Editing a minibinder against a bacterial ABM domain-containing protein

Target sequence: MAIIVFSKITITKGFQTWKEMVYEADGKLEEHGIKFIFAGTQKDDPTKLHVIMQFPSMDALEAFKGDEELTKKRIQAGAVVETMEMTPMSDDYLTNYPEPHIRH

Starting binder sequence: SRERLERLIAEFREAAAEFEKEPDEEIYERLQDLYSEIYIEAIENGLLEEVAEALKEFARFLVRAIKKVMERRRANQ

Predicted starting complex, target first:
């Protein structure tokens, strides 16, 4: 059962550094079956990062949370792990956006 | 090692005390690096549970410190 998760976390090294970590970790994220729907910082507080991800299952979410190498990469990129808030969302949602994540 | 982890924790507390006396961006950057090093060292040595409360304390400090640094940047415009 696919799970959409909203998360919020404080980052201390800026959004560019965080994005570079994501690009470097792309193969690892793909291995977990993770899809980014959105990632961005608050306009009024660039240290507040909001991420919307889709996981293929609850097991995949738990594997992501327990992946020590990904955790180290996120910490090195400036993520303050103790500030992480994760909110699993209902499958019943509304969108008029054509894809689950933005590519450029 | 446990010894390196204890040293890093002591360094964070010393730098945090310095930051409280005189908030400074260089000290903030050092605190940021120390937090990362402490967390990673704890993971690698299986000591994360032992230092979890210290990490929560340090995380709260970092959140306050970055807000202070950003306020000072705006005040100096």
């Amino acid at each position: 059962m696919a799970i959409i998760v909203f998360s919020k976390i404080t980052i201390t090294k800026g959004f560019q550094t965080w994005k570079e970590m994501v690009y470097e970790a792309d193969g690892k994220l793909e291995e977990h079956g993770i899809k980014f729907i959105f990632a961005g910082t608050q306009k009024d507080d660039p240290t507040k990062l909001h991420v919307i991800m889709q996981f293929p299952s609850m097991d995949a979410l738990e594997a992501f949370k327990g992946d020590e190498e990904l955790t180290k990469k996120r910490i090195q990129a400036g993520a303050v792990v103790e500030t992480m808030e994760m909110t699993p969302m209902s499958d019943d949602y509304l969108t008029n956006y054509p894809e689950p994540h933005i590519r450029h | 090692s446990r010894e390196r982890l204890e040293r890093l924790i002591a360094e964070f507390r010393e730098a945090a005390a310095e930051f409280e006396k005189e908030p400074d961006e260089e000290i903030y950057e050092r605190l940021q690096d120390l937090y990362s090093e402490i967390y990673i060292e704890a993971i690698e040595n299986g000591l994360l549970e032992e230092v979890a409360e210290a990490l929560k304390e340090f995380a709260r400090f970092l959140v306050r410190a970055i807000k202070k640094v950003m306020e000072r940047r705006r005040a100096n415009q």

All structures and binding changes here are computed predictions, not experimental observations.

Is p.Tyr39Ile/p.Ile40Met, in the binder's second helix, likely to hurt the interaction?

Result: Yes, the predicted loss is large, so the starting design remains the baseline. Tyr39 normally rests against target Ile75 and Val81, and Ile40 against target Lys72 and Gln76. Reshaping both may spoil that fit, but the candidate cannot be placed reliably.

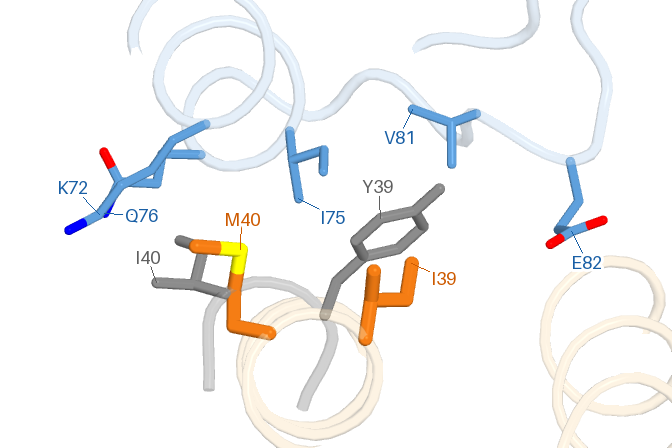
The p.Tyr39Ile/p.Ile40Met site near target Lys72, Ile75, Gln76 and Val81, with old side chains gray, new ones orange and target residues blue. Throughout, dashed lines are the polar contacts of just the one model drawn; the description keeps to bonds found in a majority of the models.

Does p.Tyr35Phe/p.Tyr39Phe weaken or strengthen binding?

Result: It greatly weakens predicted binding and is discarded. Both second-helix rings lose their hydroxyls. Tyr35 hydrogen-bonds to target Glu82 and the Val81 backbone, so lost polar bonding is a plausible cause, though no dependable bound structure emerges.

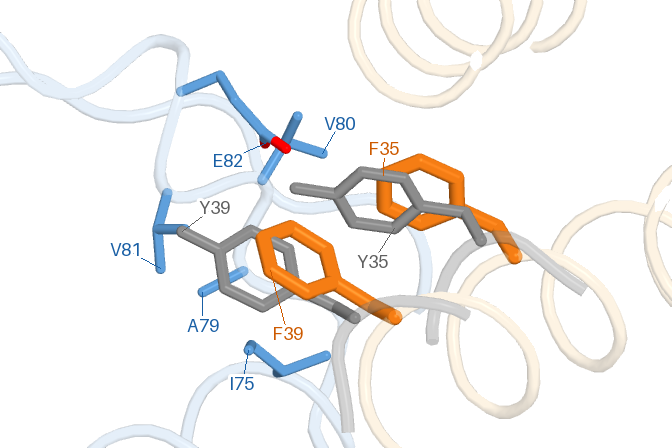
The p.Tyr35Phe/p.Tyr39Phe site beside target Ile75, Val80, Val81 and Glu82.

How does p.Gln32Asn/p.Ser36Ile affect affinity?

Result: Predicted affinity increases, making this the baseline. In the second helix, the shorter Asn32 keeps a hydrogen bond to target Thr12 but leaves Lys13. Ile36 trades serine's bond to the target Ile75 backbone for packing against Ile75 and Gln76. That greasy contact may outweigh the lost bonds, including Tyr35's to target Val81.

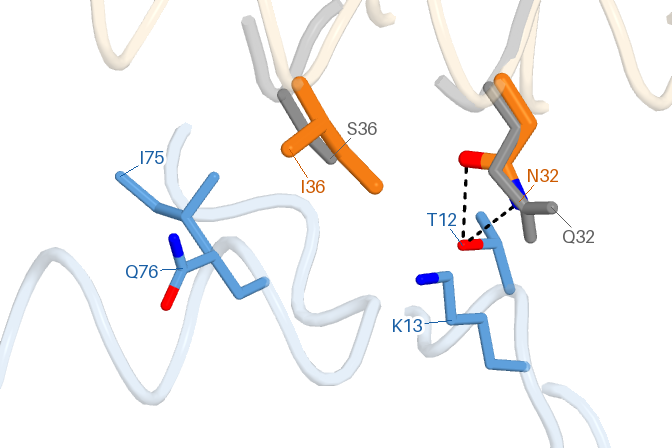
The p.Gln32Asn/p.Ser36Ile site with target Thr12, Lys13, Ile75 and Gln76.

Does p.Glu44Phe/p.Val63Lys make the binder stickier?

Result: No, it is predicted to be far less sticky and is dropped. Phenylalanine cannot replace Glu44's salt bridge to target Lys72, and lysine puts a charge where third-helix Val63 meets target Thr10. Either could be responsible, since the candidate's placement is uncertain.

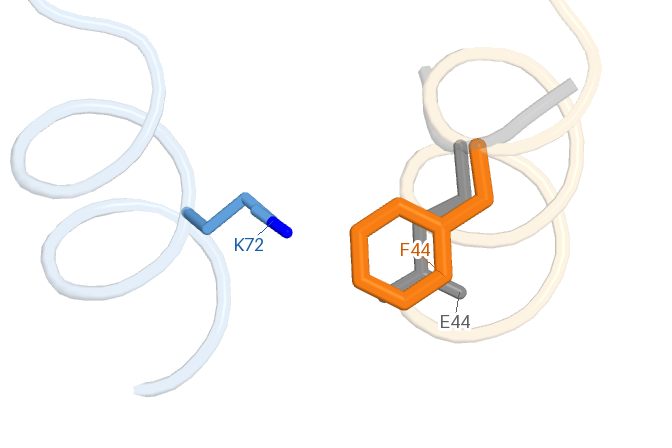
The p.Glu44Phe edit near target Lys72, overlaid on the baseline's pose.

Should p.Asn32Gln/p.Ile36Ser/p.Met70Leu keep, gain or lose binding?

Result: It is expected to lose binding, so the baseline stands. The reversions restore the original hydrogen bonds, and binder Asp33 pairs with target Lys13, but Ile36's packing disappears. In the third helix, Leu70 gives up methionine's contact with target Pro46 and only grazes Thr47. The added polar contacts apparently cannot compensate.

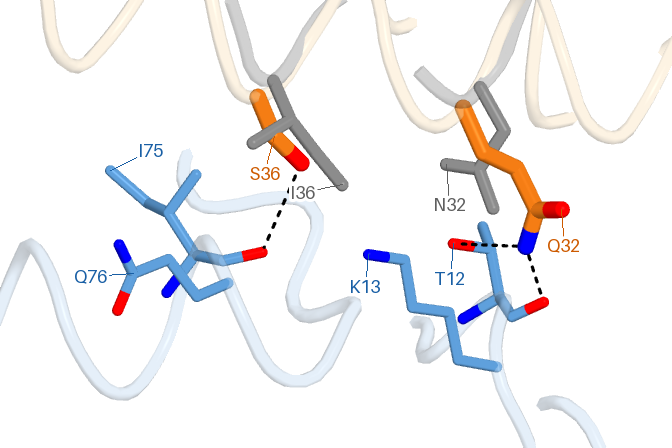
The p.Asn32Gln/p.Ile36Ser edits beside target Thr12, Lys13, Ile75 and Gln76.

Would p.Leu62Thr/p.Val63Tyr, in the third helix, harm the interaction?

Result: Yes, severely in the prediction, and it is set aside. Leu62 has no consistent target contact, so threonine might instead disturb the binder's own packing. Tyrosine may be too bulky for valine's place against target Thr10. With no trustworthy pose, both ideas remain guesses.

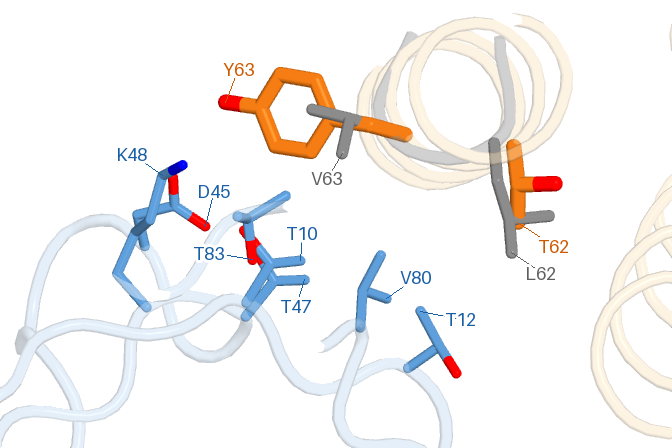
The p.Leu62Thr/p.Val63Tyr site near target Thr10, Thr12, Thr47 and Val80.

Is binding weaker or stronger with p.Glu44Asp/p.Leu55Tyr?

Result: It is predicted to be much weaker, and neither edit is kept. Asp44 preserves the salt bridge to target Lys72. Third-helix Tyr55 presses on target Glu82, which leucine only brushed, while Tyr39 shifts from target Val81 toward Thr71 and Lys72. The large ring may be displacing the binder.

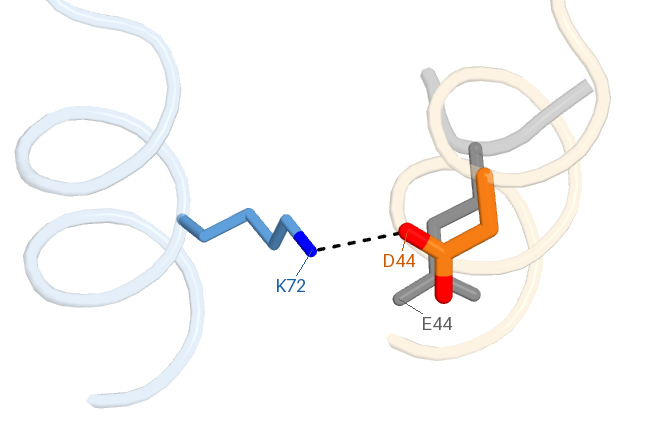
The p.Glu44Asp edit opposite target Lys72.

What does p.Asn32Thr/p.Tyr35Lys/p.Ile43Tyr do to affinity?

Result: Computed affinity falls sharply, leaving the baseline unchanged. Thr32 loses the hydrogen bond to target Thr12. Lys35 forms a salt bridge with target Glu82 but abandons Val80, while Tyr43 hydrogen-bonds to target Glu68 but leaves Lys72. Tyr39 also loses target Val81. New polar links seem a poor exchange for this packing.

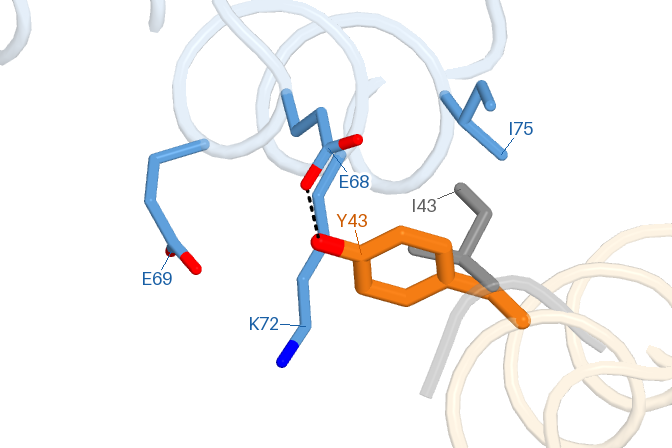
The p.Ile43Tyr edit near target Glu68, Lys72 and Ile75.

Is the binder stickier with p.Tyr28Pro/p.Ile36Gln/p.Leu62Ala?

Result: No, the model makes it less sticky, and it is not adopted. Gln36 hydrogen-bonds to target Lys13 and still touches Ile75, but loses Gln76. Binder Lys67 gains a salt bridge to target Asp45, while Ile66 leaves target Thr47. Neither Pro28 nor Ala62 steadily touches the target, but proline may strain the second helix and alanine may loosen the core.

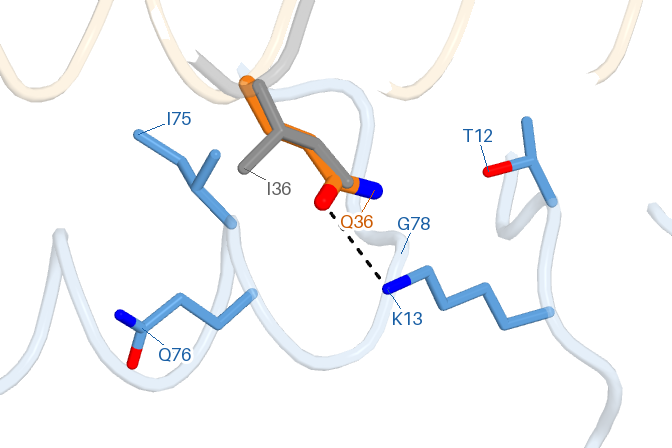
The p.Ile36Gln edit among target Lys13, Ile75 and Gln76.

Is p.Asn32Asp/p.Leu55Ser expected to keep, gain or lose binding?

Result: It likely gains binding and becomes the baseline. Asp32 retains the bond to target Thr12 and adds a salt bridge to Lys13, as does neighbouring Asp33. Small, polar Ser55 hydrogen-bonds to target Glu82, and Tyr35 regains the target Val81 backbone. Both edits look complementary, but their shares are unresolved.

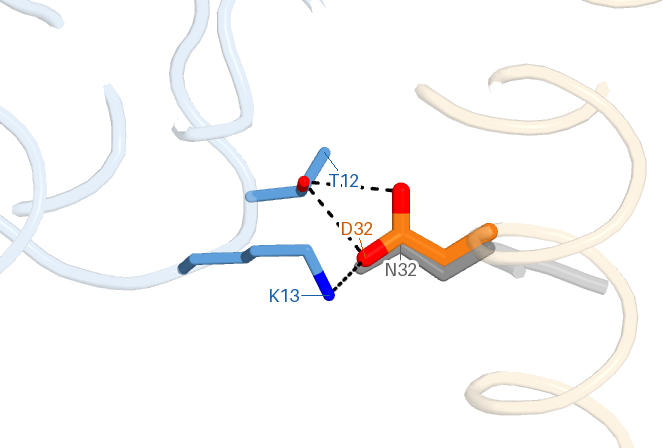
The p.Asn32Asp edit beside target Thr12 and Lys13.

Is p.Tyr35Phe/p.Glu44Arg likely to damage the interaction?

Result: Yes, the predicted damage is heavy, so it is rejected. Phe35 still meets target Val80 but loses the hydrogen bonds to Val81 and Glu82. Arg44 forfeits the salt bridge to target Lys72 and may be repelled by it. Packing by binder Ile40, Ile43 and Met70 also thins.

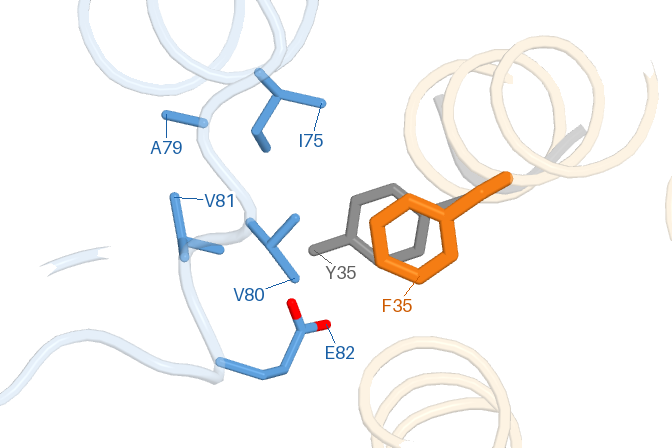
The p.Tyr35Phe edit near target Val80, Val81 and Glu82.

Does p.Leu62Met/p.Met70Phe strengthen or weaken binding?

Result: It weakens modelled binding, and the baseline holds. Met62 just reaches target Thr12, and Phe70 lies against target Pro46 as methionine did. Tyr28 gains a bond to the target Thr12 backbone while Tyr35 loses its bond to Val81. These contacts do not clearly explain the decline.

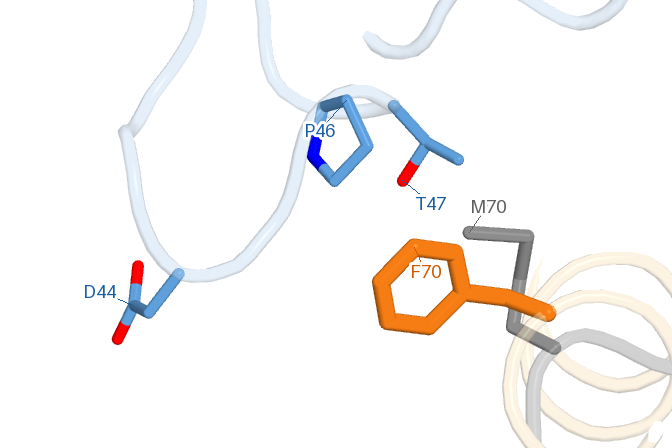
The p.Met70Phe edit beside target Asp44, Pro46 and Thr47.

How does affinity respond to p.Asp32Gln/p.Ser55Leu?

Result: Predicted affinity drops steeply, so Asp32 and Ser55 stay. Neutral Gln32 hydrogen-bonds to target Thr12, but the salt bridges from positions 32 and 33 to Lys13 vanish. Leu55 cannot hydrogen-bond to target Glu82, and Tyr35 loses its Val81 bond. Weaker polar anchoring at both sites probably explains the loss.

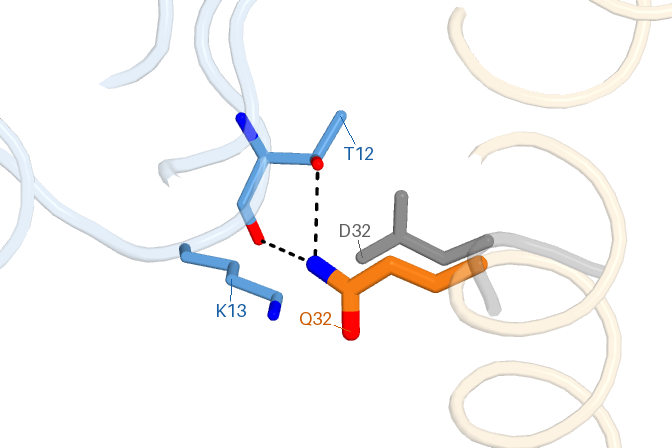
The p.Asp32Gln edit with target Thr12 and Lys13.

Does p.Glu44Asp/p.Lys56Arg/p.Lys67Asn give a stickier binder?

Result: Yes, it is predicted to be stickier and becomes the baseline. Asp44 keeps the salt bridge to target Lys72. In the third helix, Arg56 lies against target Glu82, which lysine scarcely reached, and Asn67 brushes target Asp45 and Lys48, possibly easing repulsion from the latter. Asp44's presence here suggests that Tyr55 drove the earlier loss when the two were paired.

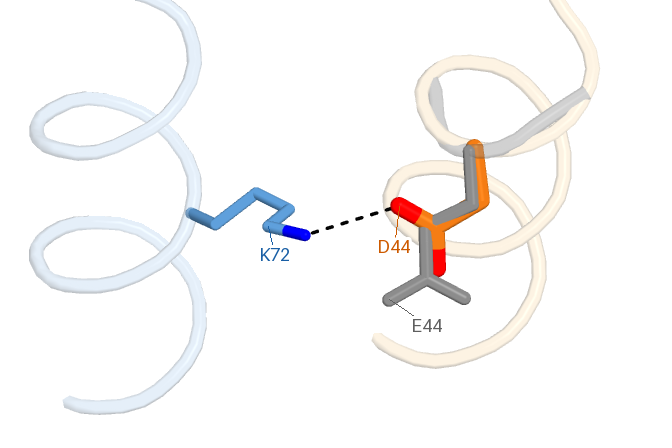
The p.Glu44Asp edit facing target Lys72.

Will p.Tyr28His/p.Ser55Lys/p.Arg74Val keep, gain or lose binding?

Result: A large loss is expected, and the candidate is dropped. His28 grazes target Thr12 as tyrosine did, and Val74 loses a faint contact with target Asp44. Lys55 forms a salt bridge with target Glu82, yet Arg56 leaves that residue and Tyr35 loses its Val81 bond. The long lysine may crowd this patch.

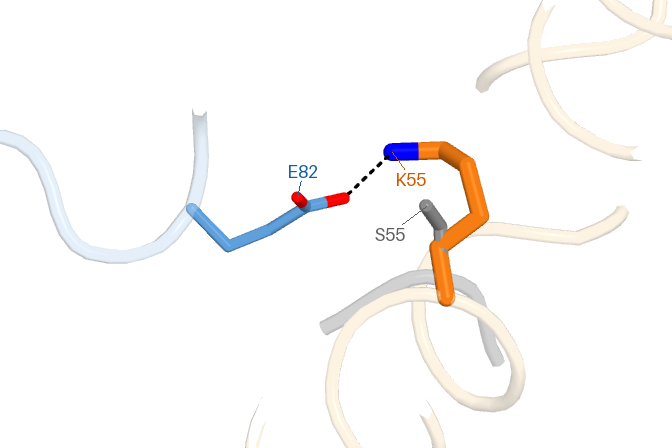
The p.Ser55Lys edit beside target Glu82.

Is p.Asp32Asn/p.Tyr39Arg likely to hurt the interaction?

Result: No, predicted binding stays about the same, and the baseline is retained. Asn32 keeps target Thr12, but the salt bridges to Lys13 disappear. Arg39 still packs against target Ile75 and exchanges Val81 for a salt bridge to Glu82, which Arg56 leaves. Gains and losses may cancel.

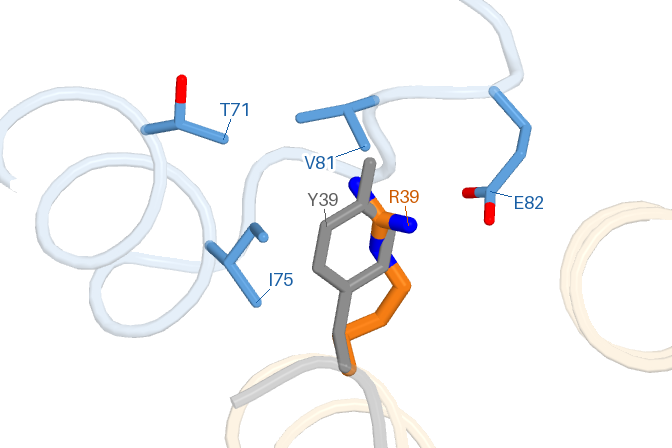
The p.Tyr39Arg edit near target Ile75, Val81 and Glu82.

The best design carries p.Gln32Asp/p.Ser36Ile/p.Glu44Asp/p.Leu55Ser/p.Lys56Arg/p.Lys67Asn and is predicted to bind far better than the start.

Final binder sequence: SRERLERLIAEFREAAAEFEKEPDEEIYERLDDLYIEIYIEAIDNGLLEEVAEASREFARFLVRAINKVMERRRANQ

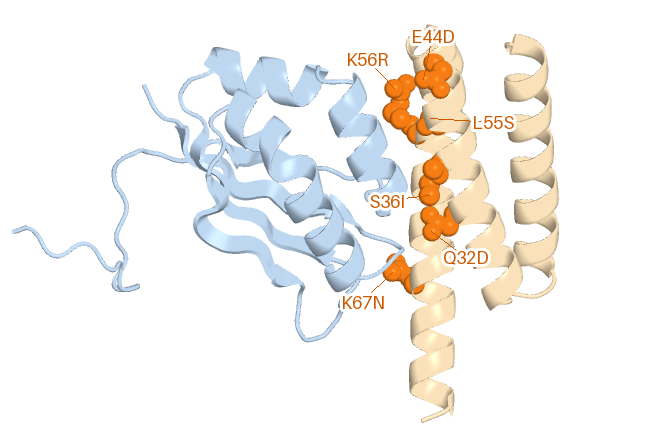
The final complex, with the target pale blue, the binder pale orange and side chains changed from the start as orange spheres.

The predictions favor a second helix that lays Ile36, Tyr39, Ile40 and Ile43 against the target's Glu68 to Gln76 stretch and Val81, flanked by acids: Asp32 and Asp33 for target Lys13, and an acid at 44 for target Lys72. Around target Glu82, they favor Tyr35 with its hydroxyl, a small hydrogen-bonding residue at 55 and arginine at 56. Binder Val63, Ile66 and Met70 add nonpolar cover for target Thr10, Thr47 and Pro46.

Since edits came in groups, the warnings are inferences: avoid replacing Tyr35, removing the negative charge at 44, putting long or bulky side chains at 55 or 63, or buying a salt bridge at the cost of existing packing.